# Designing an antibody Fv against an ANR family regulator

The target is an ANR family transcriptional regulator from Pasteurellaceae, possibly a single domain of the protein.

Target sequence: MNKNINNFNRFKYYSEQAAKNERCGELQDAKEQWAIAELNAPGVKNREWCKYRAKFCERVLSKPF

Starting Fv: VH: EVQLQQSGPELVKPGASVKMSCKASGYTITNYVANWVKQSHGKSLEWIGRIYTRKGQIFYNQKFKGKATLTVDKSSRTAHMELRSLTSADSALYFCVRRGNDKDQGGLYWGQGTTVTVSS VL: DILLTQSPAILSVSPGERVSFSCRASQSIFVNLHWYQQRTNGSPRLVIKYADILLSGIPSRFSGSGSGTDFTLSINSVESEDIADYYCQQKDISQNTFGGGTKLEIK

Folding the sequences together gives this model.
């Protein structure tokens, strides 16, 4: 398996799990998974999207009850 | 530094109910999900469910639906679990588990556990 | 439901030996597998997440591998502080299961 195929599989897994967790309110897990997805993202647009979603999760987690 | 303080041990009779608490303290606790885990003596861990304090969403392990009820008190930062219709099978150590900031242990904190003993 | 089977129930090794813990899932979970350590009278502690990601503060002698259904936790050179029970866990939104555990003993 070449390196790019393995990175894409990891990006796909973590981004899909992050989106699922975000929709269900598991924002700690979602933030962590978006950060991992960012490290494996193919291309700048996907990387920036992961970064922005992770920041969104962090912002919500930082708010008072 | 996040600390989870669980309520003390419970000795109860069969058929009774028990309500235990898990209070979080620390400056960085503003939102969290509280998980509850059962550890039977000498046995593996069983996830009971979780409650997300911001939205109040609750997810139960189907095995514990009707047995456990999860609630939170946002003003006191305290999560509660009530176990009803107790039998000897419910005798176990019950952990409260919380996600926090990602510094230590992936932001995963475990309480000291609450022992429930059901005796006739 | 996804069942996690850990084997063996007990591992007994000498100090400094390499040890491996096995966890098998009843169906593919890709890399959604996590490892915990629980010392006597202690609470569980997360050691590895997502099959192979070592948690901060966990010694580098710990490692994880596997994907799909077969997963391994390894300790490269066992130390006395590693005496504990070890559990694997799979979790998702509506399903969260643990293996039965493997006890590590030092001869």
């Amino acid at each position: 398996m070449n390196k790019n195929i393995n990175n894409f599989n990891r990006f796909k897994y973590y981004s899909e799990q992050a989106a699922k967790n975000e929709r269900c309110g598991e924002l700690q897990d979602a933030k962590e998974q978006w950060a991992i997805a960012e490290l494996n993202a193919p291309g700048v647009k996907n990387r920036e999207w992961c970064k922005y979603r992770a920041k969104f999760c962090e912002r919500v987690l930082s708010k008072p009850f | 530094e996040v600390q989870l303080q669980q309520s003390g041990p419970e000795l109860v009779k069969p058929g009774a109910s028990v309500k235990m608490s898990c209070k979080a303290s620390g400056y960085t606790i503003t939102n969290y999900v509280a998980n509850w885990v059962k550890q039977s003596h000498g046995k593996s861990l069983e996830w009971i469910g979780r409650i997300y304090t911001r939205k109040g969403q609750i997810f139960y392990n189907q095995k514990f639906k009707g047995k456990a009820t999860l609630t939170v008190d946002k003003s006191s930062r305290t999560a509660h679990m009530e176990l009803r219709s107790l039998t000897s099978a419910d005798s176990a150590l019950y952990f409260c588990v919380r996600r926090g900031n990602d510094k230590d242990q992936g932001g995963l904190y475990w309480g000291q556990g609450t022992t429930v003993t059901v005796s006739s | 439901d996804i069942l996690l089977t850990q084997s063996p129930a007990i591992l007994s090794v000498s100090p400094g030996e390499r040890v491996s813990f096995s966890c098998r899932a009843s169906q593919s979970i890709f890399v959604n597998l996590h490892w915990y350590q629980q010392r006597t009278n202690g609470s569980p502690r997360l050691v590895i997440k997502y099959a192979d990601i070592l948690l901060s503060g966990i010694p580098s002698r710990f490692s994880g591998s596997g994907s799909g259904t077969d997963f391994t936790l390894s300790i490269n050179s066992v130390e006395s502080e590693d005496i504990a029970d070890y559990y694997c866990q799979q979790k998702d939104i509506s399903q969260n299961t643990f293996g039965g555990g493997t006890k590590l003993e030092i001869k």

The site is mostly helical. It includes an aromatic patch at Y13 and Y14, a charged stretch from D29 to E32, and hydrophobic residues such as I36, V60 and L61. Loops contribute K3 to I5, G25 and E26, and K63 and F65.

Binder residues carry H: for heavy chain or L: for light chain, numbered sequentially along each, and target residues have no prefix. Each mutant is built from and compared with the reference, the best design so far. All structures and binding outcomes here come from computation, not measurement.

## 1. L:Y50A

L:Y50A ranks worse than the starting design. In CDR-L2, the tyrosine lies against Y14 and Q33 and hydrogen-bonds to Q33. Alanine has neither ring nor hydroxyl, and the model cannot place this mutant reliably, which suggests that the tyrosine helps anchor the complex.

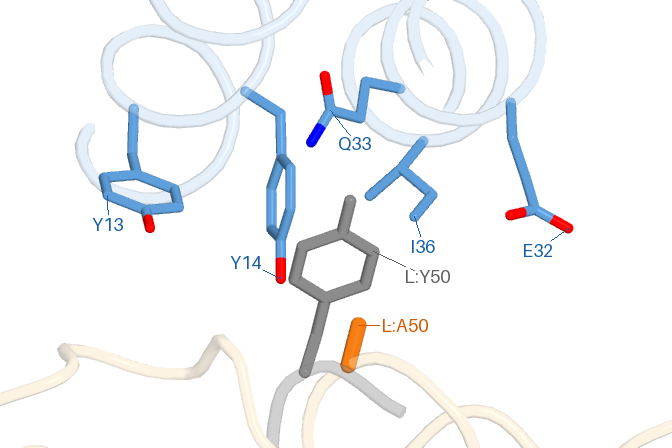
L:Y50A near Y13, Y14, E32, Q33 and I36, with the old side chain gray, the new one orange and target residues blue. Only one of the repeated predictions is pictured each time, with dashes for its possible hydrogen bonds; the text follows the consensus of the predictions, so the two can differ.

## 2. H:R50A + H:Q57N + L:Y50Q

With H:R50A + H:Q57N + L:Y50Q, predicted affinity decreases. In CDR-H2, alanine gives up the arginine's salt bridge to E26, while H:N57 only grazes C24, as glutamine did. L:Q50 keeps contact with Y14 but loses Q33. Meanwhile, H:R99 in CDR-H3 switches its E32 salt bridge to E26. Either position 50 replacement could be costly, but their effects cannot be separated.

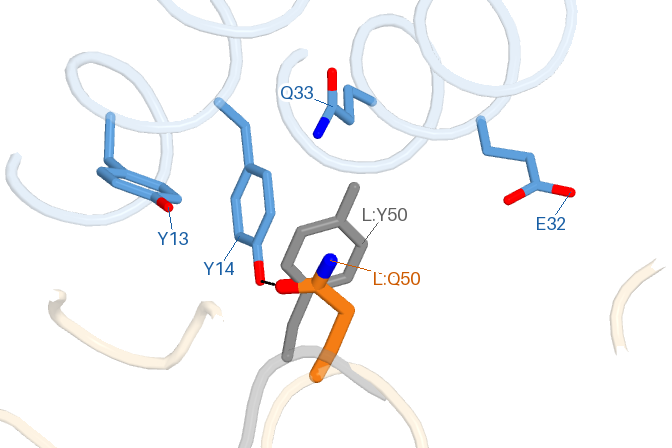
L:Y50Q with target residues Y13, Y14, E32 and Q33.

## 3. H:N31H + H:V33T + L:V31Y

H:N31H + H:V33T + L:V31Y improves the modelled interface and becomes the reference. In CDR-H1, H:31 trades packing on F65 for glancing contacts around V60 to P64. Threonine at H:33 is about valine's size but has a hydroxyl, which hydrogen-bonds to E26. In CDR-L1, L:31 moves from Y13 to R10 and Y14.

Elsewhere, H:T30 loses a hydrogen bond to the L61 backbone, and H:R54 no longer sits near the like-charged K63. No single replacement can be credited.

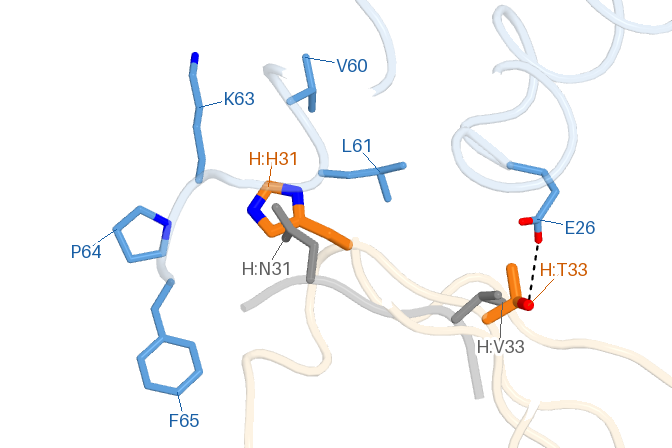
H:N31H and H:V33T with E26, V60, L61, K63, P64 and F65.

## 4. L:Y31A

L:Y31A leaves predicted affinity about the same, so the reference keeps tyrosine. Packing on R10 and Y14 gives way to a hydrogen bond from the binder's backbone to Y14. L:N32 also gains a hydrogen bond to Y13, and H:T30 to the K63 backbone. These may compensate, and the ring appears dispensable.

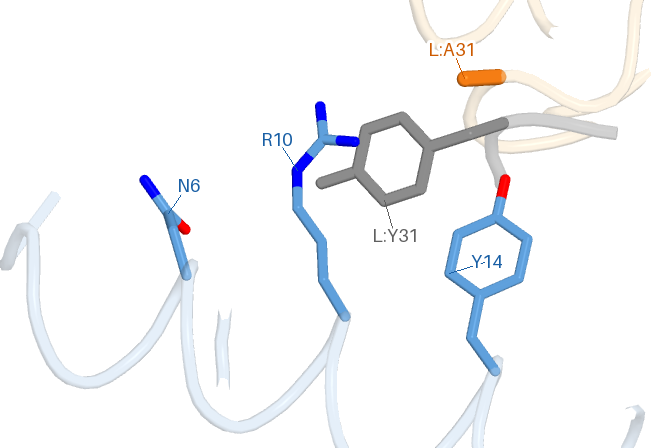
L:Y31A with N6, R10 and Y14.

## 5. H:T28E

H:T28E ranks about level with the reference and is not kept. The CDR-H1 threonine rests on F65, whereas glutamate finds no lasting partner. H:Y32 picks up contact with V60. The contact between H:28 and F65 probably contributes little, or is easily offset.

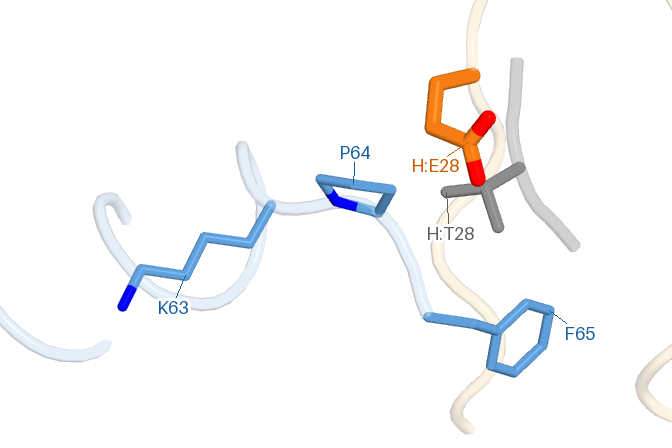
H:T28E with K63, P64 and F65.

## 6. L:I53T

L:I53T is expected neither to help nor to hurt, and isoleucine stays. The smaller, more polar threonine loses a hydrophobic contact between CDR-L2 and I36, while L:N32 gains a hydrogen bond to Y13. Packing on I36 from this position seems optional.

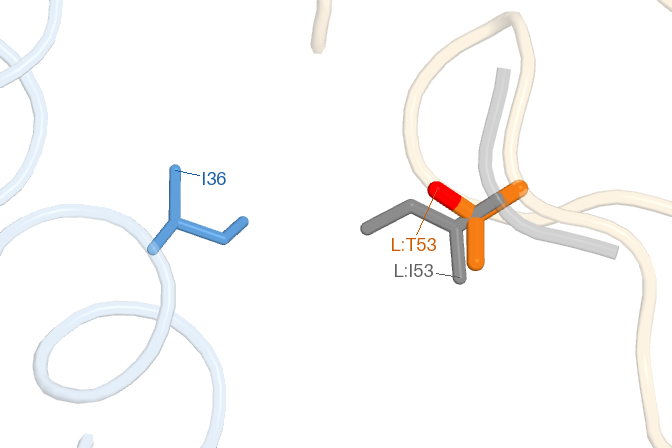
L:I53T beside I36.

## 7. H:Y52I

Predicted affinity increases with H:Y52I, which is carried forward. Both side chains cover C24, G25 and E26, so the direct contacts do not explain the gain. Around them, H:T33 now packs on E26, H:K55 reaches G25, and the H:G100 backbone hydrogen-bonds to Q28. The more compact isoleucine may let the heavy-chain loops settle closer to the target.

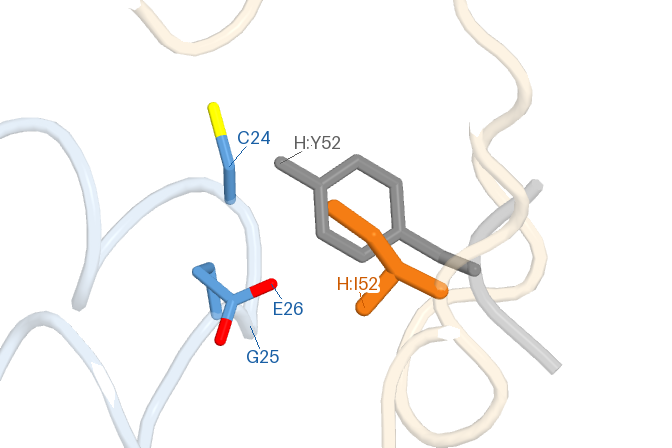
H:Y52I with C24, G25 and E26.

## 8. L:Y50V

L:Y50V ranks far worse and is rejected. In the reference, the tyrosine spans Y14, E32, Q33 and I36 and hydrogen-bonds to Q33. Valine retains only Y14 and I36. The losses spread: L:Y31 leaves Y13 and Y14, and L:D92 loses its salt bridge to K20. A small hydrophobic group apparently cannot support the light chain's position as tyrosine does.

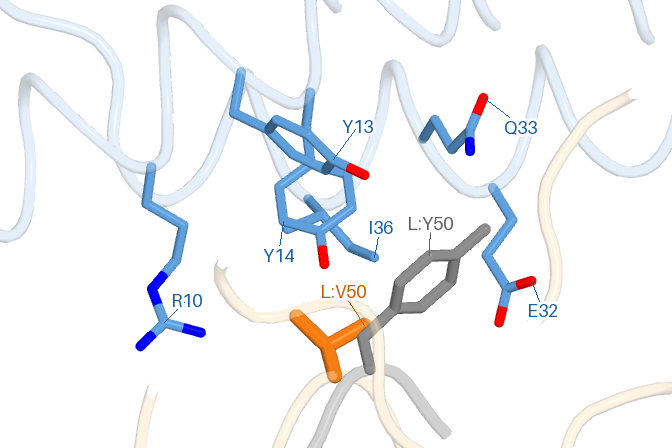
L:Y50V with R10, Y13, Y14, E32, Q33 and I36.

## 9. H:R54K + L:N32Y + L:D92N

By the model, H:R54K + L:N32Y + L:D92N is less likely to bind, and the reference stands. In CDR-H2, arginine lies along L27 and V60, but lysine only brushes V60. Tyrosine at L:32 expands a marginal Y13 contact into a hydrogen bond to that residue's backbone and packing on Y14 and Q17. In CDR-L3, neutralizing L:D92 removes the K20 salt bridge.

The hydrogen bond from H:G100 to Q28 also disappears. The losses plausibly outweigh the tyrosine's new contacts, though no replacement is tested alone.

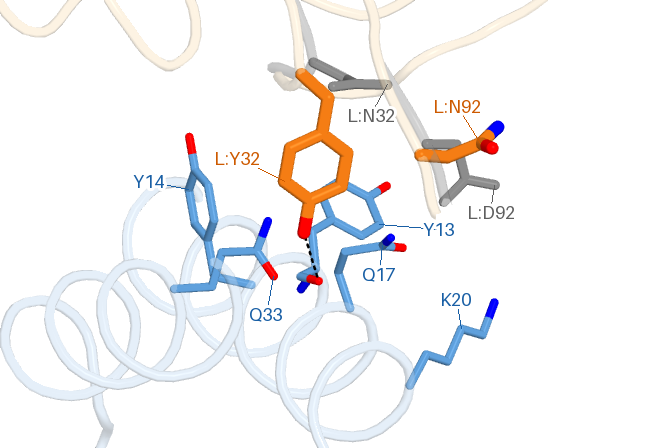
L:N32Y and L:D92N with Y13, Y14, Q17, K20 and Q33.

## 10. L:K49R

The ranking is essentially unchanged by L:K49R, so lysine remains. At this framework position, both positive side chains pack against E32 and form a salt bridge with it, which likely makes them interchangeable. New contacts from H:H31 to L61 and K63 bring no evident benefit.

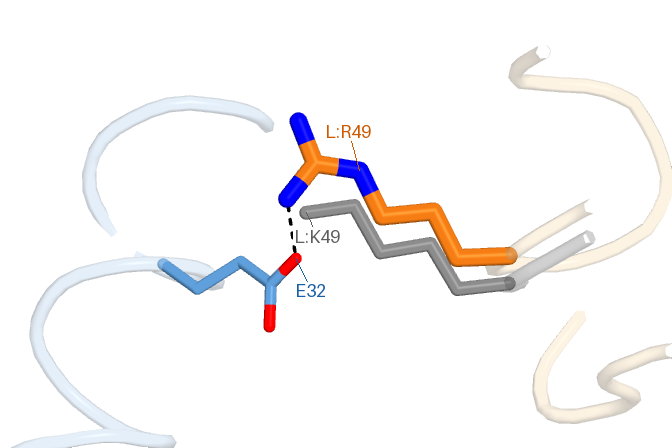
L:K49R beside E32.

## 11. H:R54L

H:R54L is expected to help and gives the new reference. Leucine keeps the contacts with L27 and V60 and adds G25, while H:H31 gains a backbone-to-backbone hydrogen bond with L61. This patch is nonpolar, and the arginine has no salt bridge there. Leucine probably supplies the packing without the cost of drawing a charge out of water.

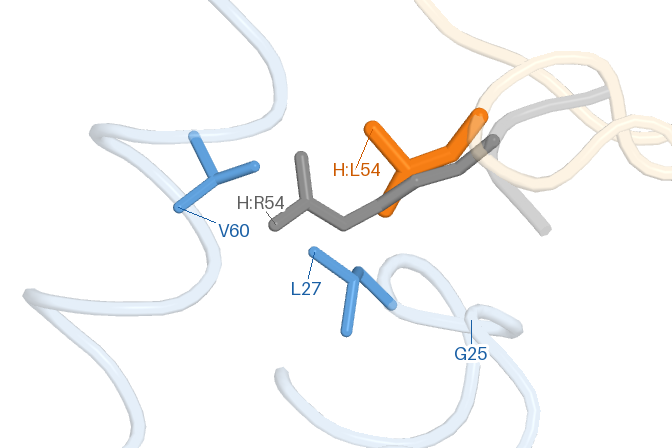
H:R54L with G25, L27 and V60.

## 12. L:F30L + L:Y31D + L:I53Q

L:F30L + L:Y31D + L:I53Q ranks better, and all three replacements are adopted. L:L30 keeps the Y13 contact and adds I5. At L:31, tyrosine's packing on R10 and Y13 is replaced by aspartate's salt bridges to K3 and R10, a hydrogen bond to Y14, and packing on I5 and Y14. L:Q53 retains only a faint contact with I36.

The pose shifts: L:N32 engages Y13 and H:I52 gains contact with C24, while H:T30 and H:H31 lose backbone hydrogen bonds with L61. An acid facing two basic residues is an attractive explanation, but the gain belongs to the combination.

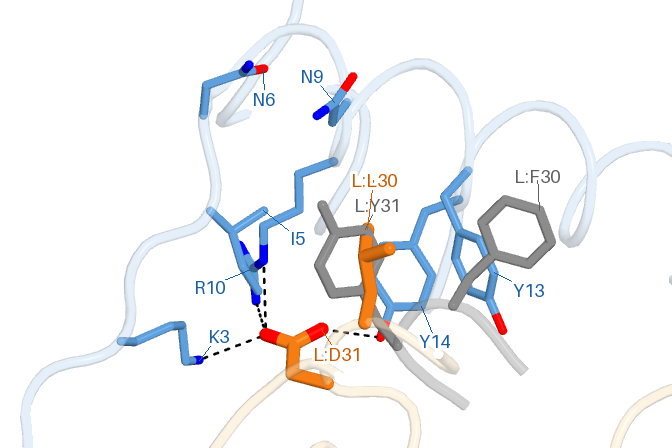
L:Y31D and L:F30L with K3, I5, R10, Y13 and Y14.

## 13. L:D52Q

L:D52Q makes no clear difference to predicted affinity and is not retained. The CDR-L2 aspartate forms a salt bridge with K3, whereas glutamine makes no stable contact. H:L54 gains packing on V60. The bridge may be expendable because K3 lies in a terminal loop and also pairs with L:D31.

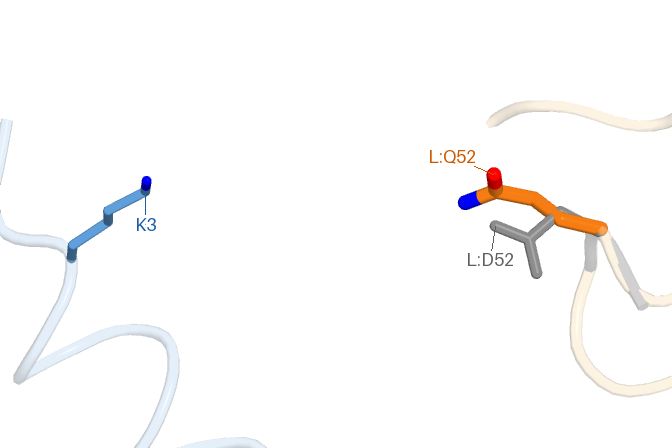
L:D52Q beside K3.

## 14. H:Q57L + L:N32I + L:K49V

The modelled interface deteriorates with H:Q57L + L:N32I + L:K49V, which is set aside. Leucine turns a slight touch on C24 into packing. L:I32 still lies against Y13 and Y14 but loses the hydrogen bonds to both, and L:V49 abandons the E32 salt bridge. Added hydrophobic contact seems not to repay the lost polar interactions, although the individual costs are unknown.

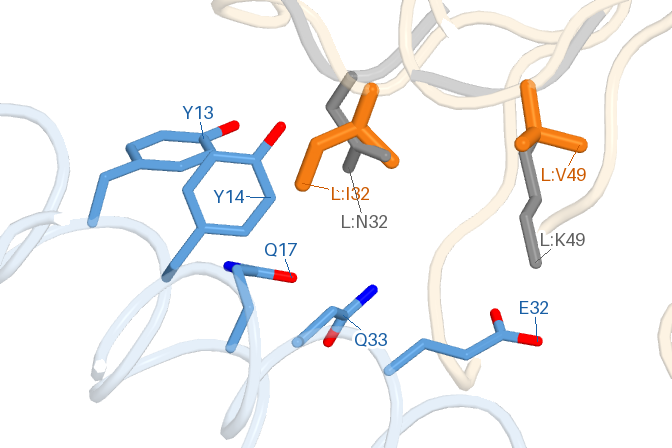
L:N32I and L:K49V with Y13, Y14, Q17, E32 and Q33.

## 15. L:Y50N

With L:Y50N, predicted affinity decreases sharply, and the reference is kept. The tyrosine still spans Y14, E32, Q33 and I36, now with its hydrogen bond to E32. The asparagine mutant yields no dependable binding mode. Polarity alone seems insufficient, just as hydrophobicity does with valine, and the position probably needs tyrosine's size and reach.

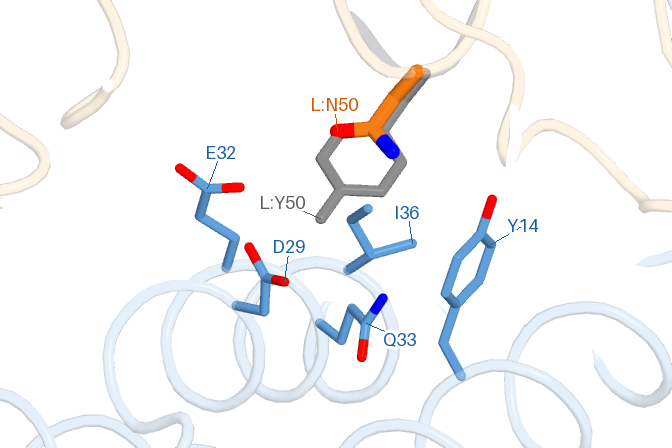
L:Y50N, laid onto the reference's pose, with Y14, D29, E32, Q33 and I36.

## The best design and what the target wants

The best design is mutant 12, which ranks far better than the start and has a confidently predicted interface. Relative to the start, it carries H:N31H + H:V33T + H:Y52I + H:R54L + L:F30L + L:V31D + L:I53Q.

Final Fv: VH: EVQLQQSGPELVKPGASVKMSCKASGYTITHYTANWVKQSHGKSLEWIGRIITLKGQIFYNQKFKGKATLTVDKSSRTAHMELRSLTSADSALYFCVRRGNDKDQGGLYWGQGTTVTVSS VL: DILLTQSPAILSVSPGERVSFSCRASQSILDNLHWYQQRTNGSPRLVIKYADQLLSGIPSRFSGSGSGTDFTLSINSVESEDIADYYCQQKDISQNTFGGGTKLEIK

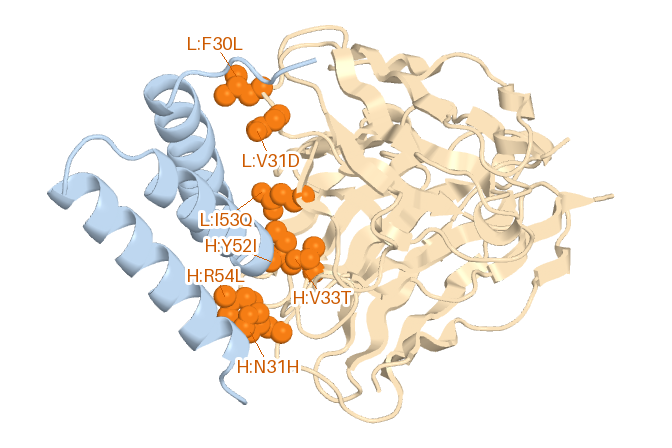
The whole final complex, with the target pale blue, the binder pale orange and side chains that differ from the start as orange spheres.

The predictions most clearly favor tyrosine at L:50, bridging Y14, E32, Q33 and I36. Alanine, valine and asparagine each rank worse there, as does the combination containing glutamine. They also favor aliphatic side chains in CDR-H2: isoleucine at H:52 against C24 and G25, and leucine at H:54 against G25 and L27. Both are supported by single replacements.

Around these, the favored design matches the target's polar groups, although this evidence comes from combinations. H:T33 hydrogen-bonds to E26, L:D31 pairs with K3 and R10, and L:N32 hydrogen-bonds to Y13 and Y14. A positive residue at L:49, lysine or arginine, meets E32. Further salt bridges, untested by replacement, join H:R99 to D29 and E32, L:K91 to D29, and H:D102 to K31.

H:28, L:52 and L:53 appear tolerant of the changes tried. The predictions argue against shrinking L:Y50, placing a charge on the nonpolar patch at H:54, and trading the light chain's polar partnerships for hydrophobic contact alone.